# Reshaping an antibody interface on an Enterovibrio HPr domain-containing protein

The surface this antibody Fv covers on its target, an HPr domain-containing protein from Enterovibrio, spans strands, a helical face and nearby loops. The strands display lysines and aromatic rings, while the helical face sets hydrophobic side chains beside acidic ones.

Target sequence: MEEHVKAKVWLTGGFDLHVRPAARLARLMQGYDARVELAETVDGPWVCATRQAALVRLKLRSDYPVYIRASGQDKIAAMSVIVDCLEGVDCQQRENR

Starting Fv: VH: EVKLLESGPGLVAPSESLSITCTISGFSVTSVKVSWIRQPPGKGLEWLGVIYKSGSTYFNSLFKSRLSITRDNSKSQVFLEMDSLQTDDTAMYYCAKDYPIRGFDYWGQGTSVTVSS VL: EIVMTQSPKFMSTSIGDRVNITCKATQNVNDQLTWYQQKPGQSPQALIFLASIPLTGVPARFTGSGSGTDFTLTINNVKSEDLADYFCLQSDDLQLTFGSGTKLEIK

Computed backbone of the complex, before any changes:
């Protein structure tokens, strides 16, 4: 039985998970021995954080939390990283287009 | 080494405003999420509000109308301002660094504020 | 607002005893519960995060348990340096709330 750590993240900083931030997040999460999943509700449906296309389809709203769960060997580290990313600017696109 | 240090007025008259400065060293003020917490004498801890890395703020609903949190990146400082002080606002005031999932991992030593006529 | 109620408010114990401090939430806060220790004259320090995971350097005699609404901090083999106030903090909601606090004295 997999044990999850769980968190809620509020996107009060105006983070928008469009194509490039989603790609950056997906790439970042691949560096952890953990399965990290996001959902719009506490009951899912859950989207794997390494799947860019699925991340882009999430309907994230500033007045509702993003639900996150993580399992695996690196679950604590991975959770800390993704929460930091979603609360800040670290995963936002910075490249010229 | 990360350090936070609060500096405040010490004594404030009722109905006046409070301004407390949190000076941060060891990292950029825009790379941290900072909360303000207070502790009335002999009582528990009370979370007041937070400033995120982006500069966005969120406040405890009980204090929201009286609070402001801002920062000055060039001075590595975060500021707490509170209006319309009363004697029950007497407390030790702390700033603390919020680390995702792990809670407040660094606290300042606190600054005592007494509200008295 | 999520209210966090701690029990007991005050406890006097002897060196070597086992102490349980409970924290109860008015609604489900999942595992988003951190325990803090505040020694006399000092700022609070985090002990346990995510209800049960100790921070680096925290002695093994401190353990956390529970999830949802009911949480327990256990101090095994109490030592004189454990004289402190203990607080829980829920961070499941955007508005953070501390528990009412527990004062631990050592006989």
């Amino acid at each position: 039985m997999e044990e999850h750590v769980k968190a809620k993240v509020w996107l009060t900083g105006g983070f928008d998970l469009h194509v490039r931030p989603a790609a950056r997040l997906a790439r970042l999460m691949q560096g952890y021995d953990a399965r990290v999943e996001l959902a719009e509700t506490v009951d899912g449906p859950w989207v794997c954080a390494t799947r860019q296309a699925a991340l882009v389809r999430l309907k994230l709203r500033s007045d509702y939390p993003v639900y996150i769960r993580a399992s695996g060997q690196d679950k604590i580290a991975a959770m800390s990283v993704i929460v930091d990313c979603l609360e800040g600017v670290d995963c936002q696109q910075r490249e010229n287009r | 080494e990360v350090k936070l240090l609060e500096s405040g007025p010490g004594l404030v008259a009722p109905s006046e405003s409070l301004s407390i400065t949190c000076t941060i060293s060891g990292f950029s003020v825009t790379s941290v999420k900072v909360s303000w917490i207070r502790q009335p004498p002999g009582k528990g801890l009370e979370w007041l509000g937070v400033i995120y890395k982006s500069g966005s703020t969120y406040f405890n609903s009980l204090f929201k109308s009286r609070l402001s949190i801002t920062r000055d990146n060039s001075k590595s400082q975060v500021f707490l301002e509170m209006d319309s002080l009363q004697t029950d606002d007497t407390a030790m005031y702390y700033c603390a660094k919020d680390y995702p999932i792990r809670g407040f991992d660094y606290w300042g030593q606190g600054t005592s504020v007494t509200v008295s006529s | 607002e999520i209210v966090m109620t701690q029990s007991p408010k005050f406890m006097s114990t002897s060196i070597g005893d086992r102490v349980n401090i409970t924290c109860k939430a008015t609604q489900n806060v999942n595992d988003q519960l951190t325990w803090y220790q505040q020694k006399p004259g000092q700022s609070p320090q985090a002990l346990i995060f995510l209800a049960s995971i100790p921070l680096t350097g925290v002695p093994a005699r401190f353990t956390g348990s529970g999830s949802g609404t009911d949480f327990t901090l256990t101090i095994n083999n109490v030592k004189s340096e454990d004289l402190a106030d203990y607080f829980c903090l829920q961070s499941d909601d955007l508005q953070l709330t501390f528990g009412s606090g527990t004062k631990l004295e050592i006989k």

Numbering runs sequentially along each chain, without an antibody scheme. Binder residues carry VH or VL, and all others belong to the target. Every structure and binding effect described here is computed, not measured.

At the start, VH K33 forms a salt bridge with E87, VH K53 pairs with D84 and D90, and VH P100 and VH I101 lie on the helical face. On the strands, VL D92 pairs with K8 and VL L94 rests against W10. Each variant is built from and compared with the template, the best design so far.

## VH S56T and VL Q32F

With VH S56T and VL Q32F together, predicted binding is stronger. In CDR-L1, the glutamine's hydrogen bond to the K6 backbone gives way to a ring lying across K6, A7, K8 and Y67. In CDR-H2, threonine packs against T12, whose backbone the serine had hydrogen-bonded.

The Fv also shifts: among other changes, VL D31 gains a salt bridge to K6, while VH P100 loses its backbone hydrogen bond to S80. Broad aromatic packing plausibly helps, though neither substitution is tested alone. Both enter the template.

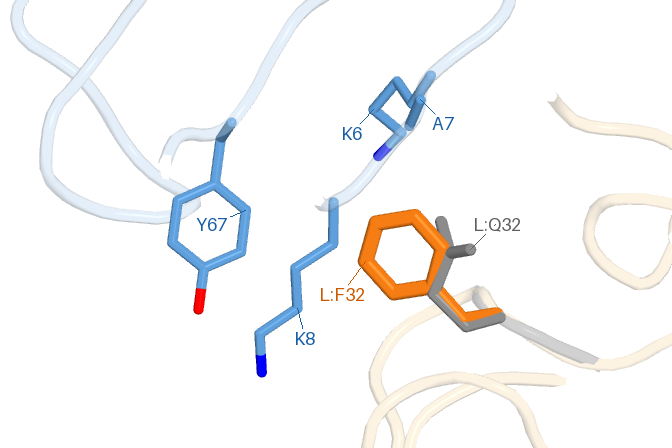
VL Q32F near K6, A7, K8 and Y67, with the old binder laid onto the new pose, the old side chain gray, the new one orange and target residues blue. Each close-up shows one of several predicted models, with close polar atoms joined by dashes; some don't hold up in repeat predictions, and the text doesn't count them.

## VL L94T

Computed binding goes down with VL L94T in CDR-L3. Threonine still contacts W10, but being smaller and more polar than leucine, it may cover the indole less well. Elsewhere, packing is lost between VL F32 and Y67 and between VH K53 and D84. The template keeps leucine.

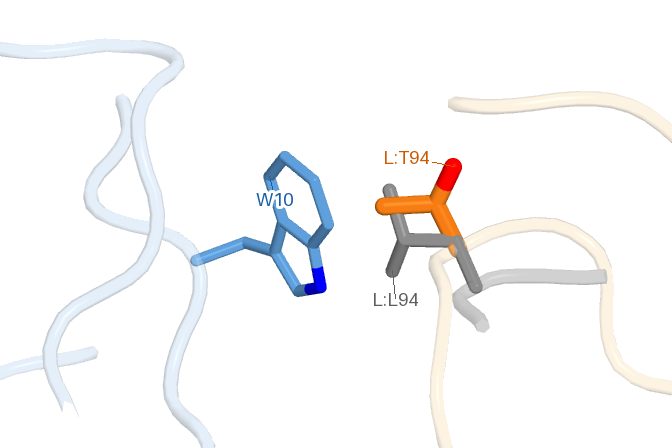
VL L94T beside target W10.

## VL D92M and VL L94H

The CDR-L3 pair VL D92M and VL L94H is strongly disfavored by the calculation. Methionine keeps the backbone hydrogen bond to K8 and reaches Y67, but cannot form the aspartate's salt bridge to K8. Histidine, like leucine, sits against W10. Leaving the lysine without its charged partner is a likely cost, although histidine may contribute. Neither is kept.

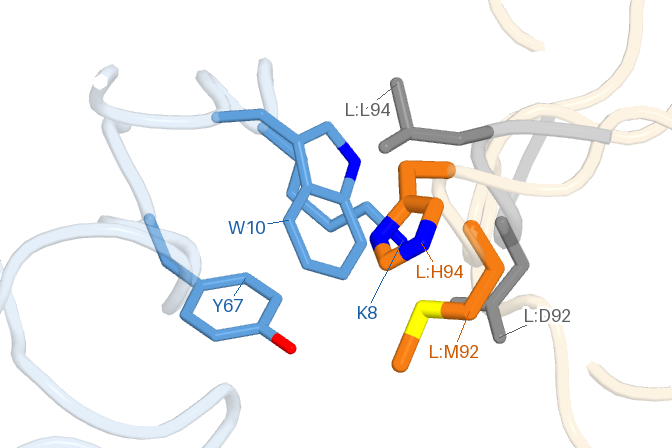
VL D92M and VL L94H with target K8, W10 and Y67.

## VL D31N

The predicted effect of VL D31N is negative. This CDR-L1 aspartate forms a salt bridge with K6, whereas asparagine only grazes the lysine. Because the side chains are nearly the same size, the comparison points to charge as the useful feature. Aspartate stays.

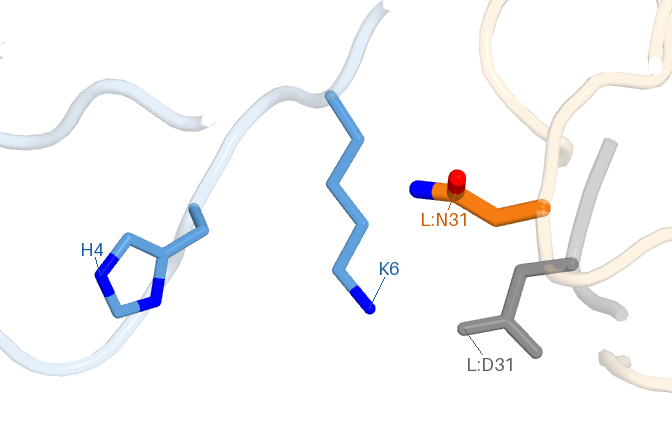
VL D31N near target H4 and K6.

## VL D92Y and VL L94D

Combining VL D92Y with VL L94D makes predicted binding much weaker. The variant cannot be placed reliably on the target, so its contacts are unknown. Chemically, it removes the acid that pairs with K8 and puts a carboxylate where leucine meets W10, and either could be costly. The template is unchanged.

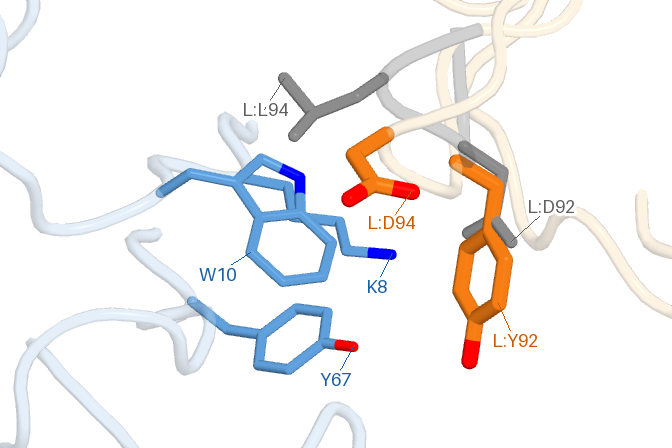
VL D92Y and VL L94D with target K8, W10 and Y67.

## VH K53A and VL F32Q

VH K53A, together with the reversion VL F32Q, is predicted to impair binding. Alanine in CDR-H2 gives up the lysine's salt bridge to D84 and only brushes G88. Glutamine contacts A7 and hydrogen-bonds to the K8 backbone, but covers less of the strands than the ring does.

VL F49 and VL I53 settle against I76, while VL D31 and VL L50 lose their hold on K6. With losses on both chains, the blame cannot be assigned to one substitution. Both are dropped.

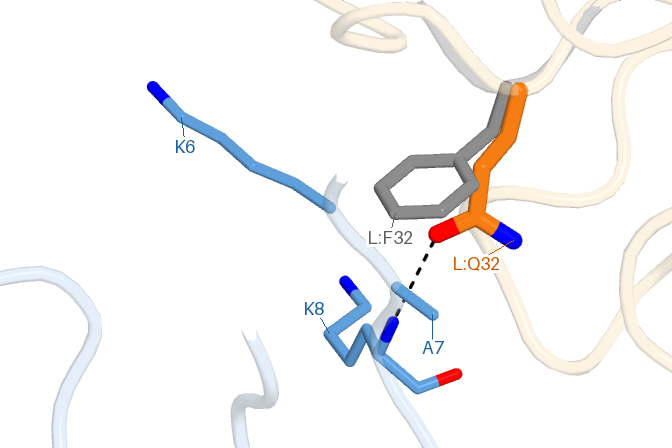
VL F32Q near target K6, A7 and K8, with the old binder laid onto the new pose.

## VH I101F

VH I101F leaves computed binding about the same. This CDR-H3 isoleucine touches V5 and A7 on the strand side and I76 and M79 on the helical side. Phenylalanine retains only A7 and M79, which suggests some tolerance for different hydrophobic shapes, with no reward for extra bulk. The template retains isoleucine.

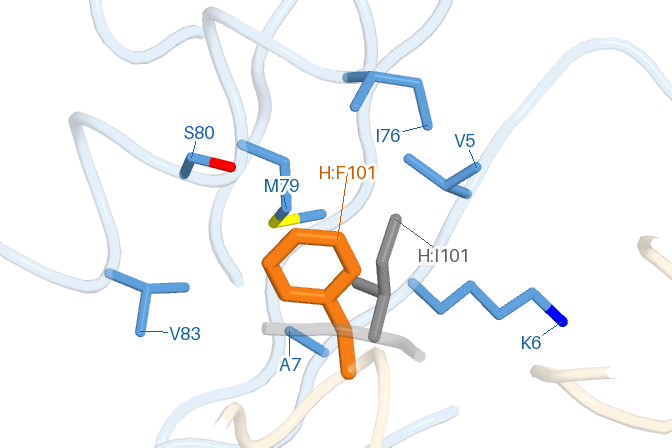
VH I101F among target V5, K6, A7, I76, M79, S80 and V83.

## VL D93Y and VL L94Y

Introducing VL D93Y and VL L94Y has a large negative predicted effect. VL D93 hardly reaches W10, and its replacement merely skims K8 and W10. VL Y94 contacts W10 as leucine does, and VH K53 loses its packing against D84. These modest changes do not explain so large a drop, though removing negative charge near K8 might matter. Neither tyrosine is kept.

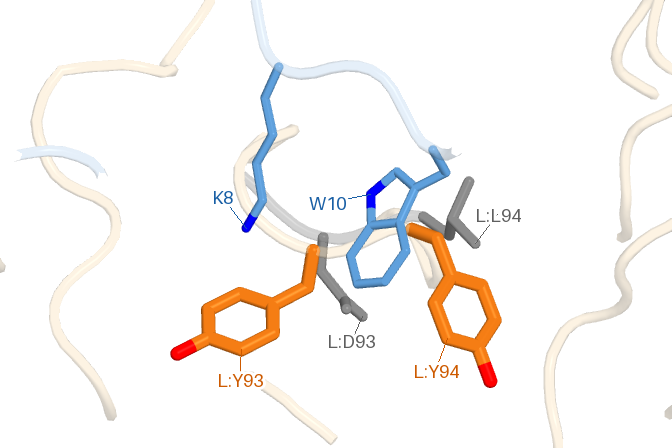
VL D93Y and VL L94Y beside target K8 and W10.

## VH K53R

Predicted binding is essentially unchanged by VH K53R. The lysine's salt bridge to D84 is replaced by one from arginine to D90. Arginine also hydrogen-bonds to the D84 backbone and lies against D84 and G88. This acidic patch seems to accept either basic residue, and added contacts need not bring a net gain. Lysine remains.

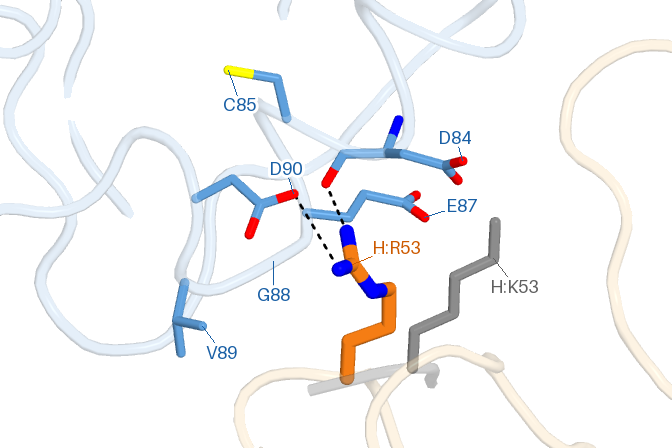
VH K53R with target D84, C85, E87, G88, V89 and D90.

## VH Y52M and VL D93E

The calculation disfavors VH Y52M combined with VL D93E. The CDR-H2 tyrosine rests on T12 and E87, whereas methionine makes only glancing contact with W10 and E87. VL position 93 stays at the fringe with either acid. Lost ring packing is therefore the likelier cause, although the pair does not prove it. The template stands.

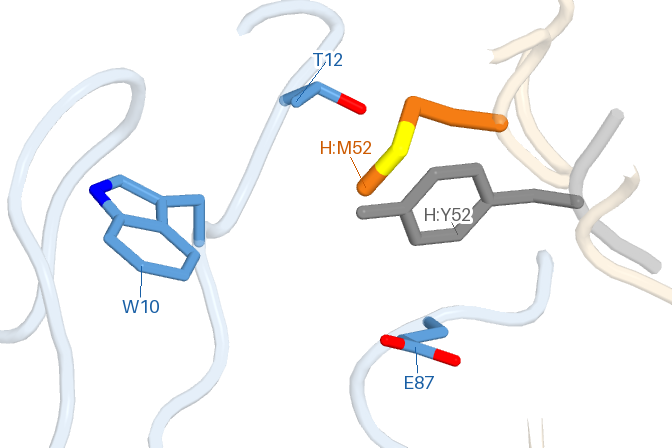
VH Y52M near target W10, T12 and E87.

## VL L94R

Computed binding goes up with VL L94R. Arginine lies against W10 just as leucine does, so the contacts alone do not account for the gain. One reasonable inference is that its long chain preserves packing while its flat, positively charged tip suits the electron-rich indole. Arginine joins the template.

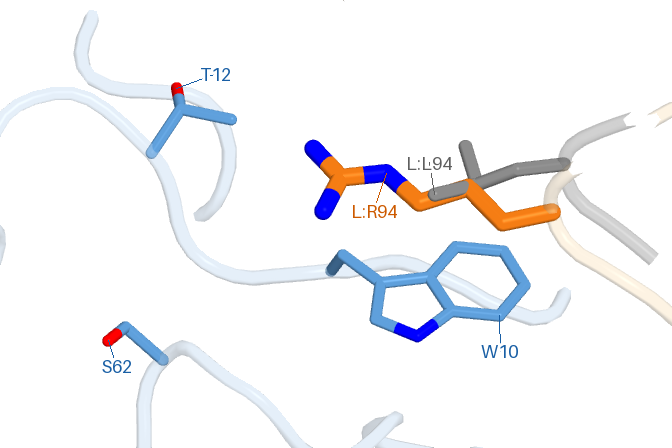
VL L94R near target W10, T12 and S62.

## VH P100S and VL F32Q

Pairing VH P100S with VL F32Q has a roughly neutral predicted effect. In CDR-H3, proline's packing against V83 is exchanged for a serine hydrogen bond to E87. Glutamine again replaces the ring's broad coverage with contact at A7 and a hydrogen bond to the K8 backbone.

As the Fv shifts, the salt bridge from VL D31 to K6 breaks, but VH R102 hydrogen-bonds to S80, and VL F49 and VL I53 meet I76. Gains on the helical face may offset losses on the strands. Neither substitution is adopted.

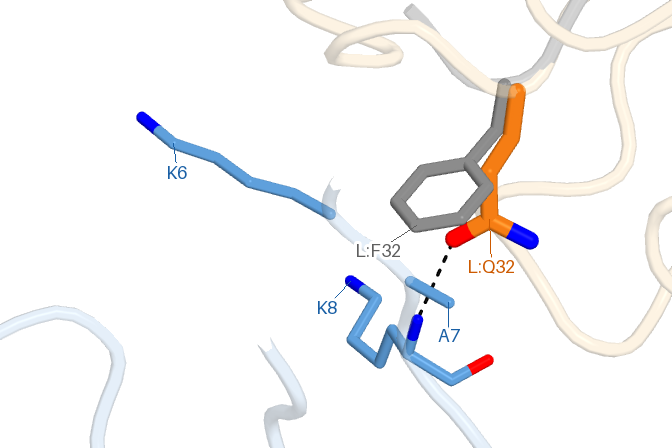
VL F32Q beside target K6, A7 and K8, with the old binder superimposed on the new pose.

## VL D31E and VL D92E

VL D31E and VL D92E together are predicted to improve binding. Each keeps its charge and grows by a methylene group. VL E31 preserves the salt bridge to K6. VL E92 retains the salt bridge and backbone hydrogen bond to K8, and now also packs against K8 and Y67 and hydrogen-bonds to Y67. Those additions suggest that reach at VL position 92 matters, though its share is not isolated. Both are carried forward.

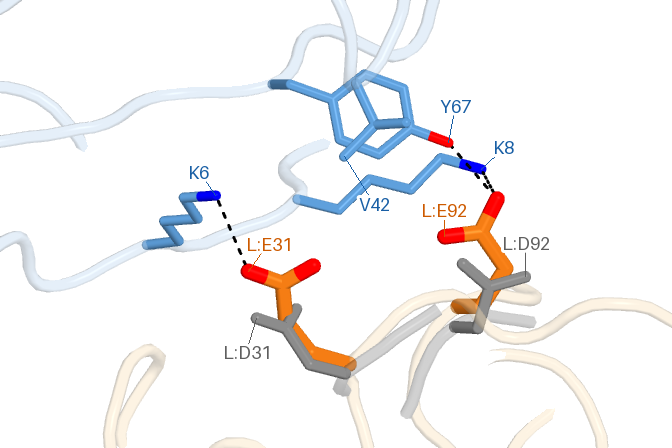
VL D31E and VL D92E with target K6, K8, V42 and Y67.

## VL E92Q and VL R94W

With VL E92Q and VL R94W, computed binding goes down sharply. In the current template, VL E92 pairs with K8, and VL R94 shows a salt bridge to D63 alongside its W10 contact. The substitutions remove both charges, a plausible cause, but no dependable model of the complex emerges to check it. Both are discarded.

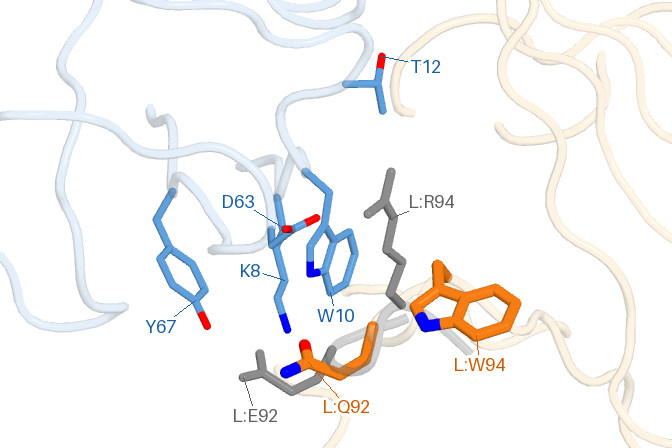
VL E92Q and VL R94W with target K8, W10, T12, D63 and Y67.

## VL N30Q

VL N30Q in CDR-L1 is predicted to impair binding severely. Both amides contact V42, but with glutamine present, VL E92 loses its hydrogen bond and packing with Y67. The longer side chain may disturb the neighboring loop, so even a conservative substitution deserves a look beyond its own contacts. Asparagine stays.

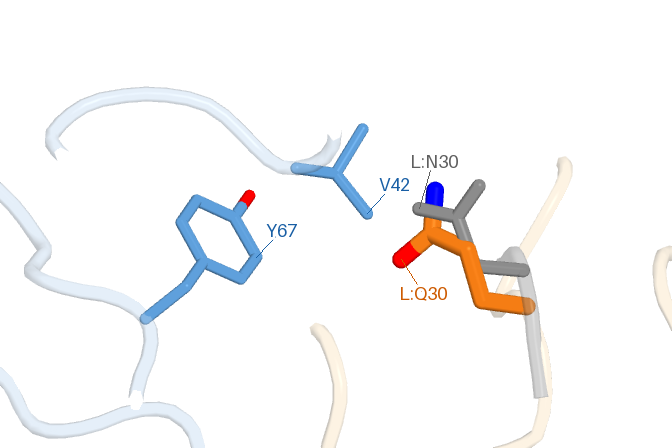
VL N30Q near target V42 and Y67.

## VL R94L

Predicted binding is far weaker after the reversion VL R94L. Leucine still meets W10 but cannot reproduce arginine's salt bridge to D63. Packing also disappears between VL E92 and Y67 and between VH K53 and V89. This supports the idea that arginine supplies useful charge as well as contact with the ring, and the template keeps it.

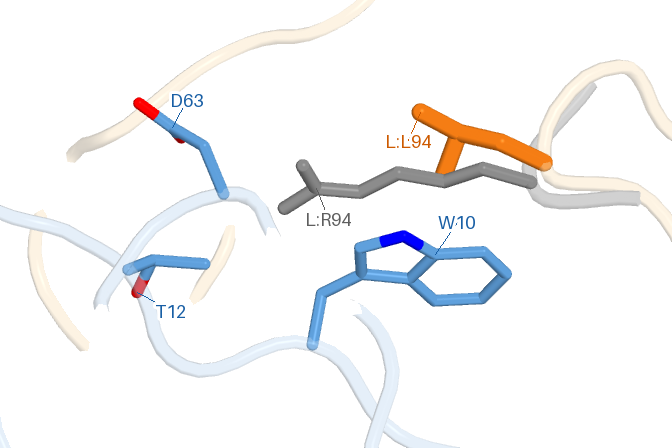
VL R94L beside target W10, T12 and D63.

## VH P100M and VL E92D

VH P100M plus VL E92D has a negative predicted effect. Methionine finds no lasting partner on the target, whereas proline rests on V83. Aspartate keeps the salt bridge and backbone hydrogen bond to K8, but loses glutamate's packing and its hydrogen bond to Y67. Either substitution could be responsible, and neither is retained.

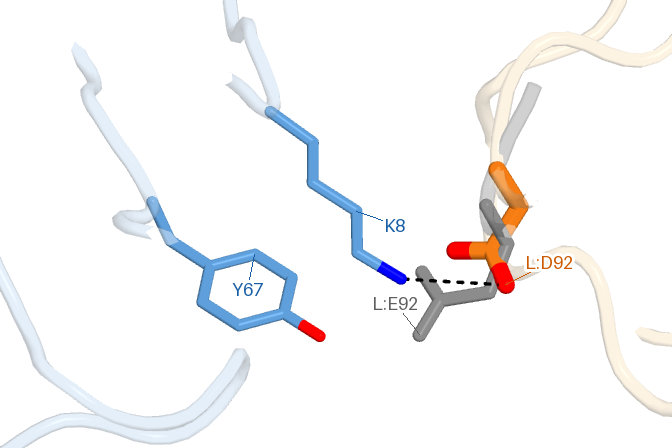
VL E92D near target K8 and Y67.

## The resulting design

The best design overall carries VH S56T, VL D31E, VL Q32F, VL D92E and VL L94R. Its predicted binding is much stronger than that of the starting Fv, and its interface is modelled with confidence.

Final Fv: VH: EVKLLESGPGLVAPSESLSITCTISGFSVTSVKVSWIRQPPGKGLEWLGVIYKSGTTYFNSLFKSRLSITRDNSKSQVFLEMDSLQTDDTAMYYCAKDYPIRGFDYWGQGTSVTVSS VL: EIVMTQSPKFMSTSIGDRVNITCKATQNVNEFLTWYQQKPGQSPQALIFLASIPLTGVPARFTGSGSGTDFTLTINNVKSEDLADYFCLQSEDRQLTFGSGTKLEIK

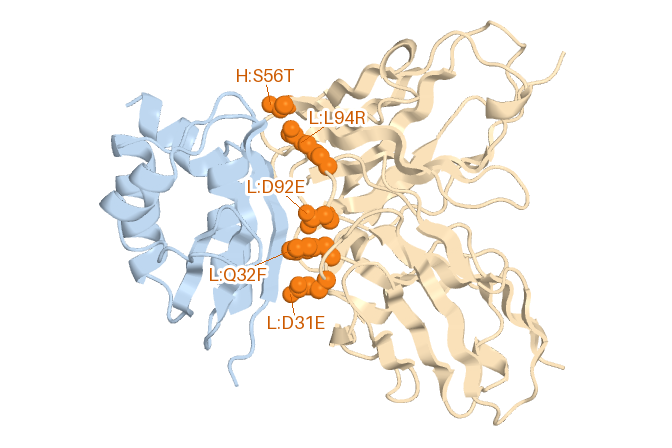
The whole final complex, with the target pale blue, the binder pale orange and side chains that differ from the start as orange spheres.

## What this target wants from a binder

On the strands, the predictions favor complementary charges around aromatic packing. That means an acid at VL position 31 for K6, glutamate at VL 92 for K8 and Y67, and arginine at VL 94 for W10 and D63. Phenylalanine at VL 32 spans K6 through K8 and Y67, although its benefit is seen only alongside VH T56.

Around the helical face, the favored design keeps VH K33 and VH Y52 against E87, and VH P100 on V83. Lysine or arginine serves at VH 53, and isoleucine or phenylalanine at VH 101.

The calculations argue against neutralizing VL 31, lengthening VL N30 to glutamine, or settling for leucine or threonine at VL 94. They also strongly disfavor paired CDR-L3 substitutions that remove an acid at VL 92 or VL 93 while replacing VL 94.